Q: The target is an immunoglobulin domain-containing protein from Oreochromis, possibly just one domain of it, and the binder is a 77-residue minibinder.

Target: MVNLTVTGGSVILQSPVLPVMEGDDVTLLCKTKTTPSNLPAAFYKDGSLIRKQPTGHMTIQHVSRSDEGLYKCDISGHGESPSSWITVTEKPTTTASPTTTALFTFTSLSTTTAPTPGCPP

Starting design: GPRIEILQVRARFNLELGRAAVRIVYRVDGRDYSQAFLIPIDRETEVPVRADDRTFRIVFLAFERDGEQYLSFYLAQ

This is the structural model for those sequences.
């Protein structure tokens, strides 16, 4: 018989809300409501474990487009954070380009609720 | 206009796990929302997508063909 009382400390992943520019550094912090930031944490990207950090945080230096994706963390005995998407944008050089929208169009087979972005029916 | 507008879709494939991480940005009643999740590759997966107290169900299919990665989606009934 196990008599663990799990009082619901939610695990929180603190991550950038705004898109991160390529070449910048990004620090992710994994914490609980009850112990803000000093517990070892495991960090996951796109479902795979990428790092275990005794300090509860990790820094991605010189982010690239490949660092974009879905991140979460967990703290043993406390559970997992919700997942958070980190968006990485190219260095702004010259253009407000429409190219990114066209890429989504080429991956779509059909949609019934949204305008078709650049893909004829 | 449409009741839900898909504004942006991004995906990251994890071929070792057979999963794709997906982020969508969407608009409902003039407000923008975002949601992200993992889905299996090569399997249609219905995802509940929320906007306040509304829920839409979108079916996603992530697949790879000739070394290229694709994501298709449509609104379920």

How does the binder sit?

A: Every structure and outcome here is a computed prediction, not a laboratory measurement. The binder's first strand lays V9, R10, R12 and N14 along the target, reaching its F104, W85, E68, D46 and S48. A loop sets L17 against the target's G47, while A21, R23, A36 and L38, on the second and third strands, cover its D46, L70 and W85.

Q: What effect is I6V expected to have on binding?

A: Essentially none is predicted. Neither isoleucine nor the shorter valine holds a steady target contact at this first-strand position, although the pose shifts.

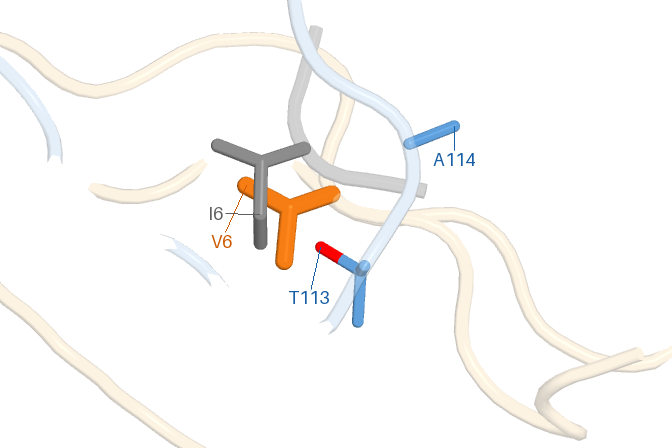
I6V near the target's T113 and A114, with the old side chain gray, the new one orange and target residues blue. The close-ups each come from a single predicted structure, whose polar contacts are dashed; the discussion ignores those that don't recur across predictions.

Q: Would L17D be preferred over the incumbent, still the starting design?

A: No, the incumbent is predicted to bind better. The loop leucine rests on the target's G47, whereas the aspartate mutant has no reliable pose. Glycine leaves backbone exposed for a nonpolar group to cover, and a negative charge probably suits that spot poorly, especially near the target's D46.

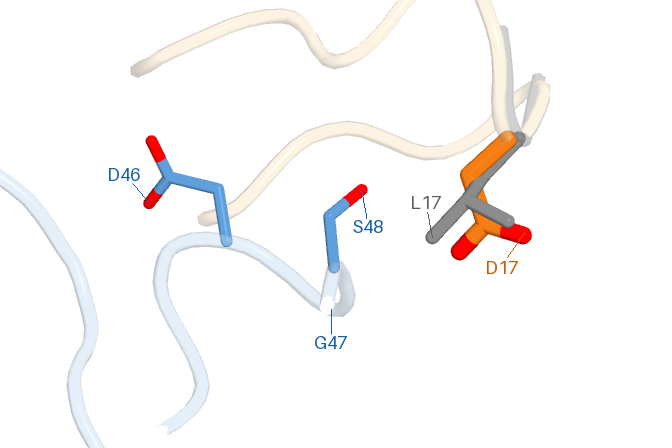
L17D laid onto the earlier pose, with the target's D46, G47 and S48.

Q: After A21S, does the binder hold the target more or less avidly?

A: Much less avidly, by prediction. The second-strand alanine nestles against the target's D46 and L70, and with serine no convincing pose emerges. The added hydroxyl may be buried without a hydrogen-bond partner.

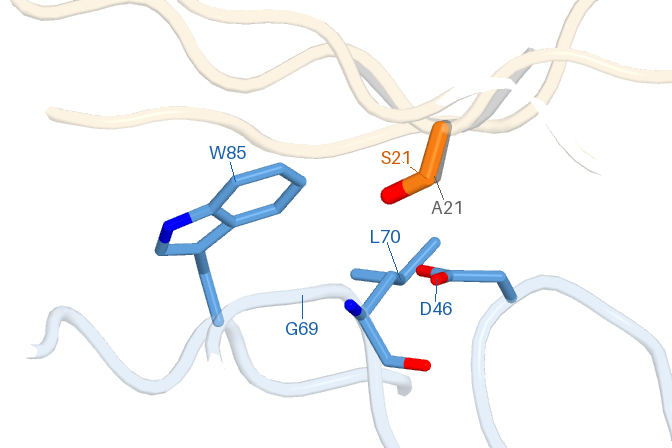
A21S laid onto the earlier pose, with the target's D46, G69, L70 and W85.

Q: If we introduce Y70R, should we expect the binder to improve?

A: Yes, improvement is expected, and this mutant becomes the incumbent. The pose shifts, but neither tyrosine nor arginine at this sixth-strand position touches the target steadily, so the contacts do not explain the gain.

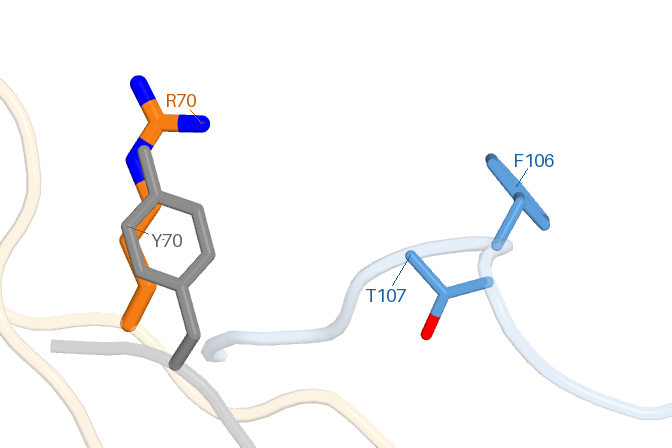
Y70R, with the target's F106 and T107.

Q: What should A21G do to binding?

A: It is expected to diminish it. The pose moves, and glycine only grazes the target's D46, L70 and W85. Taken with the serine result, this suggests that alanine's methyl fills a small space that is best left neither empty nor polar.

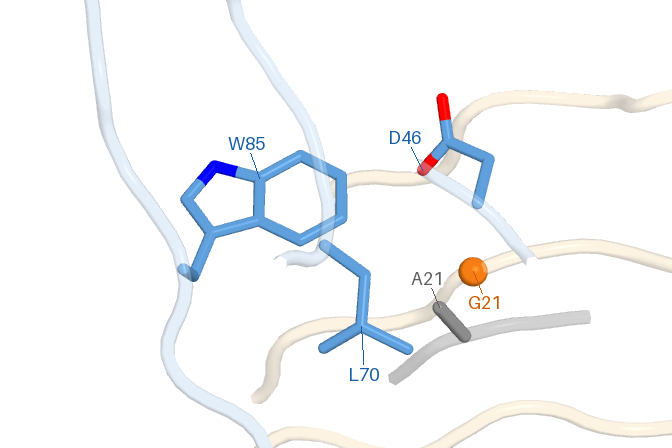
A21G, with the target's D46, L70 and W85.

Q: Would R10Y be favored over the incumbent?

A: No, the incumbent is predicted to bind far better. The arginine lies against the target's W85 and forms a salt bridge with its E68, despite the like charge of its R65 nearby. Tyrosine keeps only the W85 contact in a shifted pose. The binder's R23 gains a hydrogen bond to the target's T87, but that apparently cannot replace the charge pair.

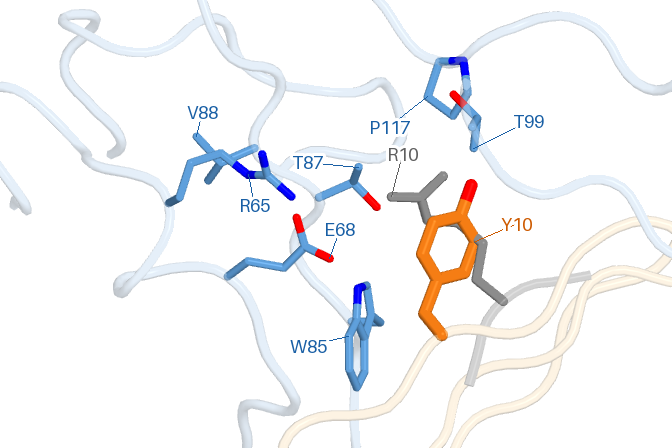
R10Y, with target residues including R65, E68, W85 and T87.

Q: Does R23M make binding more or less avid?

A: More avid, the prediction suggests, and it joins Y70R in the incumbent. Both side chains pack against the target's W85 from the second strand. Methionine offers a flexible, uncharged surface, which plausibly suits the indole ring better here. The gain comes even though the binder's R12 loses contact with the target's S66.

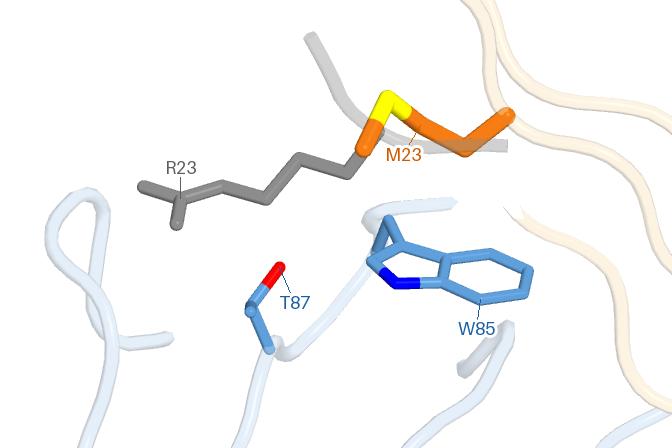
R23M, with the target's W85 and T87.

Q: Should we expect an improvement from R10K?

A: No meaningful change is expected, so arginine stays. Lysine preserves the salt bridge to the target's E68 and the packing on its W85, so either long, positive side chain seems to serve. As the pose shifts, the binder's R12 gains a salt bridge to the target's D46 and stops packing on E68.

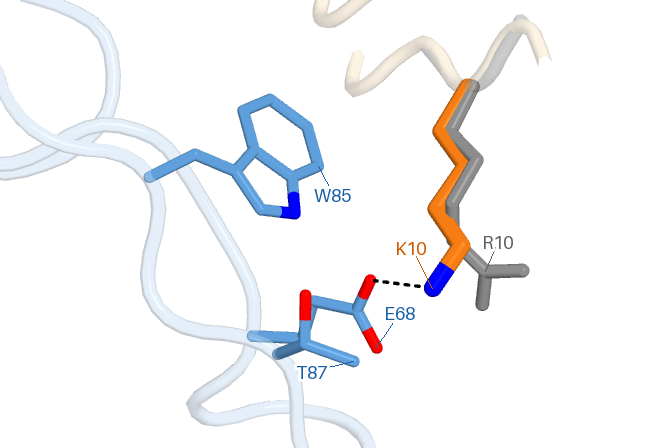
R10K, with the old binder laid onto the new pose beside the target's E68, W85 and T87.

Q: What is the expected effect of I6V on this incumbent?

A: Again, predicted binding hardly changes. The isoleucine now leans on the target's L109, while valine just brushes its F106 in an altered pose, and the binder's R12 regains the target's S66. The L109 contact appears dispensable.

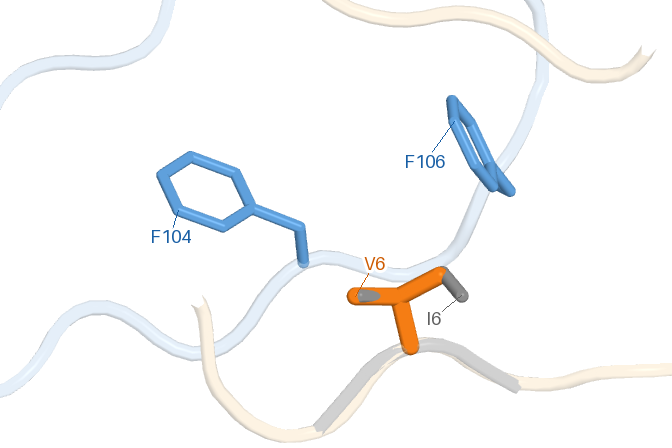
I6V, with the old binder laid onto the new pose beside the target's F104 and F106.

Q: Would L7I engage the target better than the incumbent does?

A: No, neither is predicted to bind better. The first-strand leucine only skims the target's F106, and isoleucine has no lasting contact after the pose adjusts. There seems to be little to lose here.

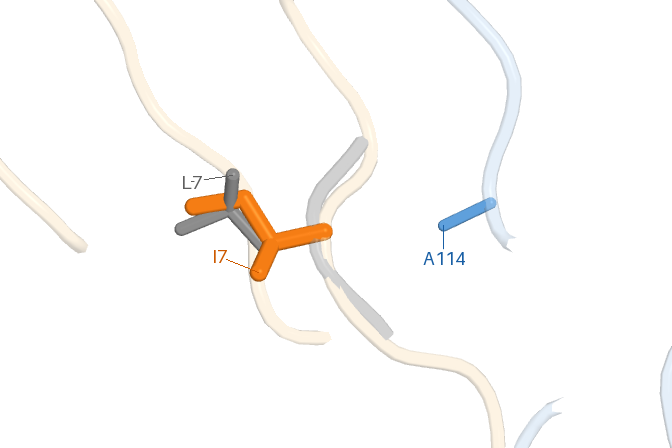
L7I, with the old binder laid onto the new pose beside the target's A114.

Q: Is binding more or less avid after N14Q?

A: Far less avid, as modelled. The asparagine hydrogen-bonds to the target's S48 and to the backbone of its D46, while the glutamine mutant finds no dependable pose. Both carry an amide, so the extra methylene probably pushes it beyond its partners.

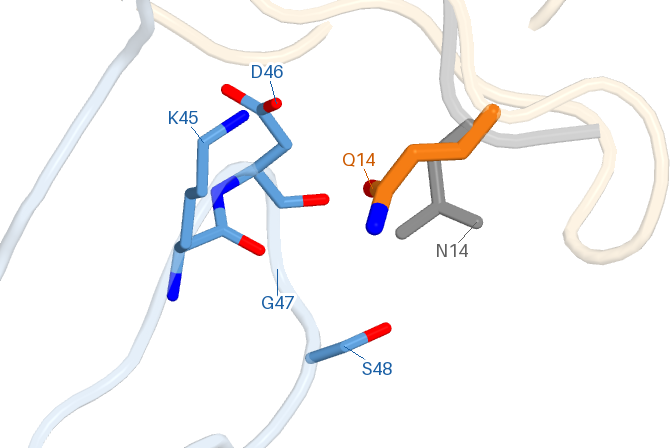
N14Q laid onto the earlier pose, with the target's K45, D46, G47 and S48.

Q: If we make R12N, should the binder improve?

A: Yes, a gain is predicted, and the incumbent now carries Y70R/R23M/R12N. The arginine packs on the target's E68 and W85 and hydrogen-bonds to the backbone of R65 and E68. Asparagine keeps the E68 backbone bond and instead packs against and hydrogen-bonds to the target's D46. A short, neutral amide may bridge these neighboring loops more neatly than a long, mobile side chain.

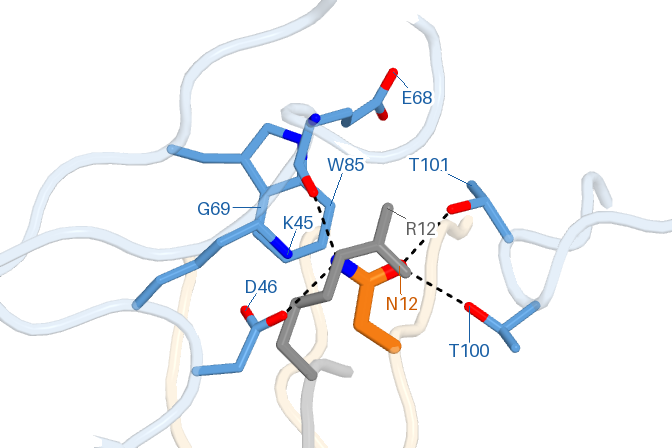
R12N, with target residues including K45, D46, E68 and W85.

Q: What should R10K do with N12 in place?

A: It is expected to have no real effect, and arginine is retained. Lysine again pairs with the target's E68 and lies on its W85. The pose shift takes the binder's I6 off the target's F106 and V9 off F104, at no evident cost.

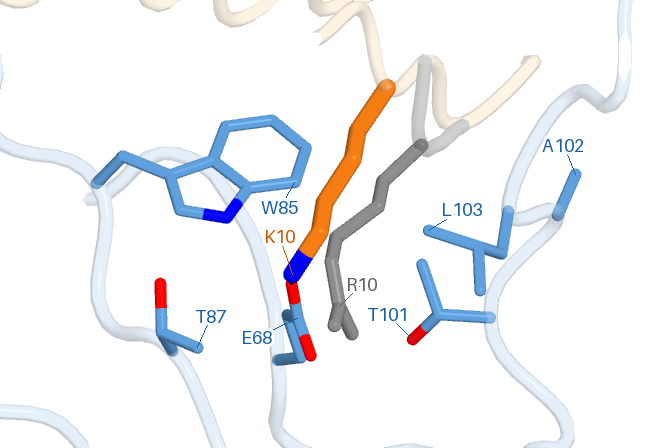
R10K, with target residues including E68, W85 and T87.

Q: Would Q8A be preferred to the incumbent?

A: No, they are predicted to bind about equally. The first-strand glutamine makes only glancing contact with the target's L103 and F104, and alanine makes no steady contact. The pose moves and the binder's I6 leaves the target's F106, again suggesting that this edge contributes little.

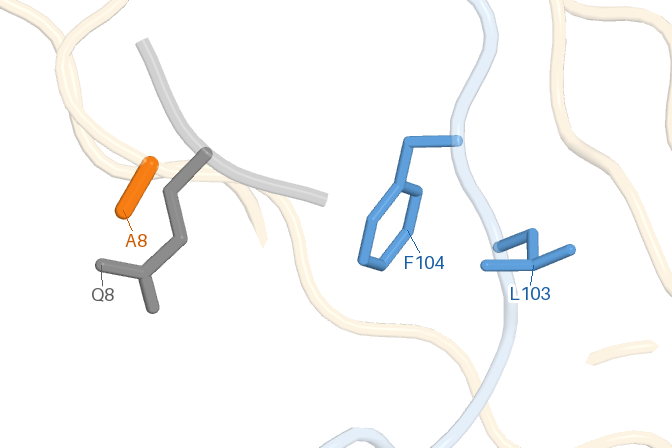
Q8A, with the target's L103 and F104.

Q: Does A11H leave binding more or less avid?

A: Apparently neither, as predicted binding looks unchanged. Alanine grazes the target's W85 and A102, and the larger histidine still only grazes W85, so its ring seems to find nothing to grip. In the shifted pose, the binder's I6 and V9 lose the target's F106 and F104.

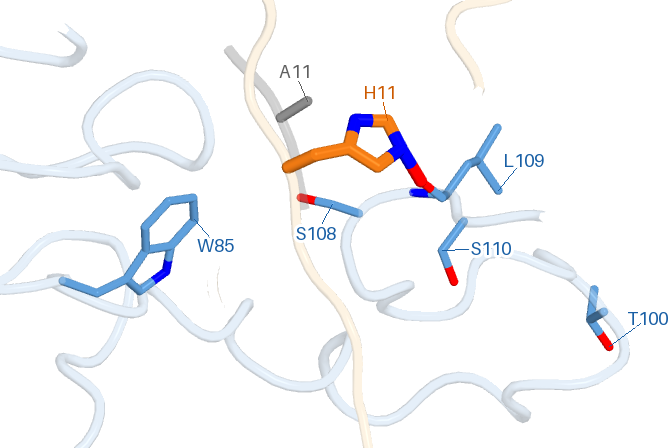
A11H, with target residues including W85, T100 and L109.

Q: Should we expect L71N to improve the binder?

A: No, expect no appreciable change. The sixth-strand leucine scarcely reaches the target's F104, and asparagine makes no stable contact. The pose shifts and the binder's L38 comes off the target's L70, without a clear predicted penalty.

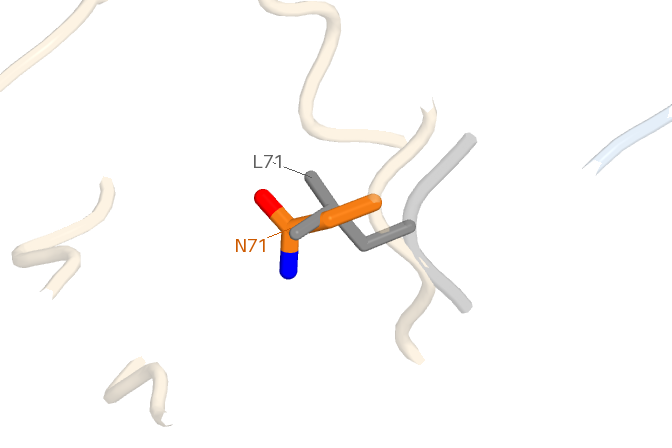
L71N, with no target residue close enough to be drawn.

Q: What is R10I expected to do to binding?

A: It is expected to diminish it sharply. Isoleucine still packs on the target's W85 in a shifted pose, but the salt bridge to E68 is gone. Since tyrosine also fares badly and lysine holds level, the positive charge is the likely requirement.

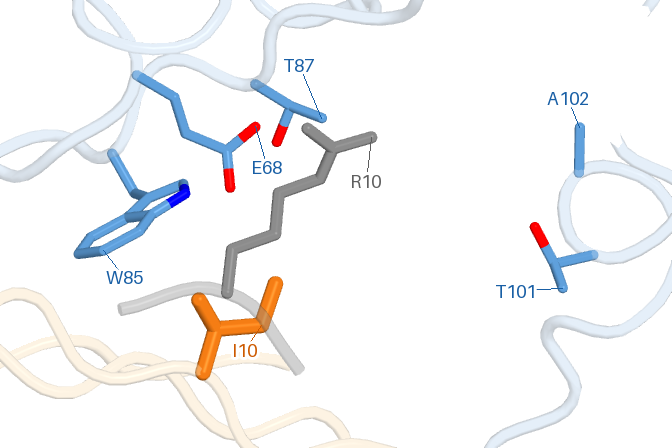
R10I, with target residues including E68, W85 and T87.

Q: Which design comes out best overall?

A: It is Y70R/R23M/R12N, which has a confidently modelled interface and is predicted to bind far better than the starting design.

Final design: GPRIEILQVRANFNLELGRAAVMIVYRVDGRDYSQAFLIPIDRETEVPVRADDRTFRIVFLAFERDGEQRLSFYLAQ

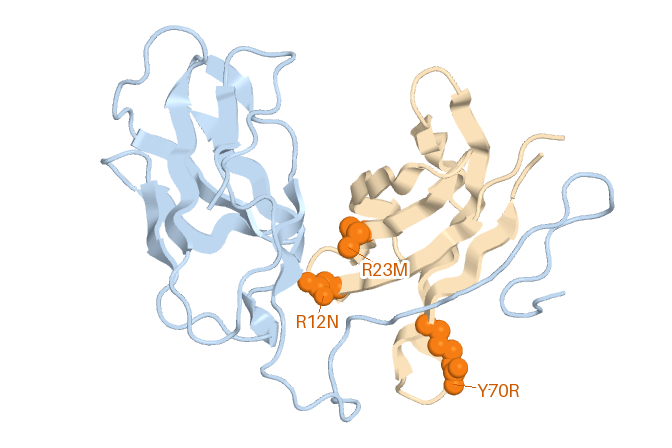
The whole final complex, with the target pale blue, the binder pale orange and side chains that differ from the start as orange spheres.

Q: What does this target want from a binder?

A: The predictions favor a precisely fitted first strand. Binder position 10 wants arginine or lysine, to pair with the target's E68 while lying on W85. Asparagine is favored at 12, linking the target's D46 and E68, and at 14, bonding to its S48 and D46 backbone.

Beside these, they favor nonpolar packing: leucine at 17 over the target's G47, alanine at 21 against D46 and L70, and methionine at 23 on W85. The binder's A36 and L38 extend that surface, and its F73 and Y74 reach the target's F104, F106 and P115, though none of them is tested by mutation. Arginine is favored over tyrosine at binder position 70, for reasons the contacts leave open. Positions 6, 7, 8, 11 and 71 tolerate the substitutions tried.

The changes to avoid, by these predictions, are removing the charge at 10, lengthening the amide at 14, putting aspartate at 17, and replacing alanine at 21 with serine or glycine.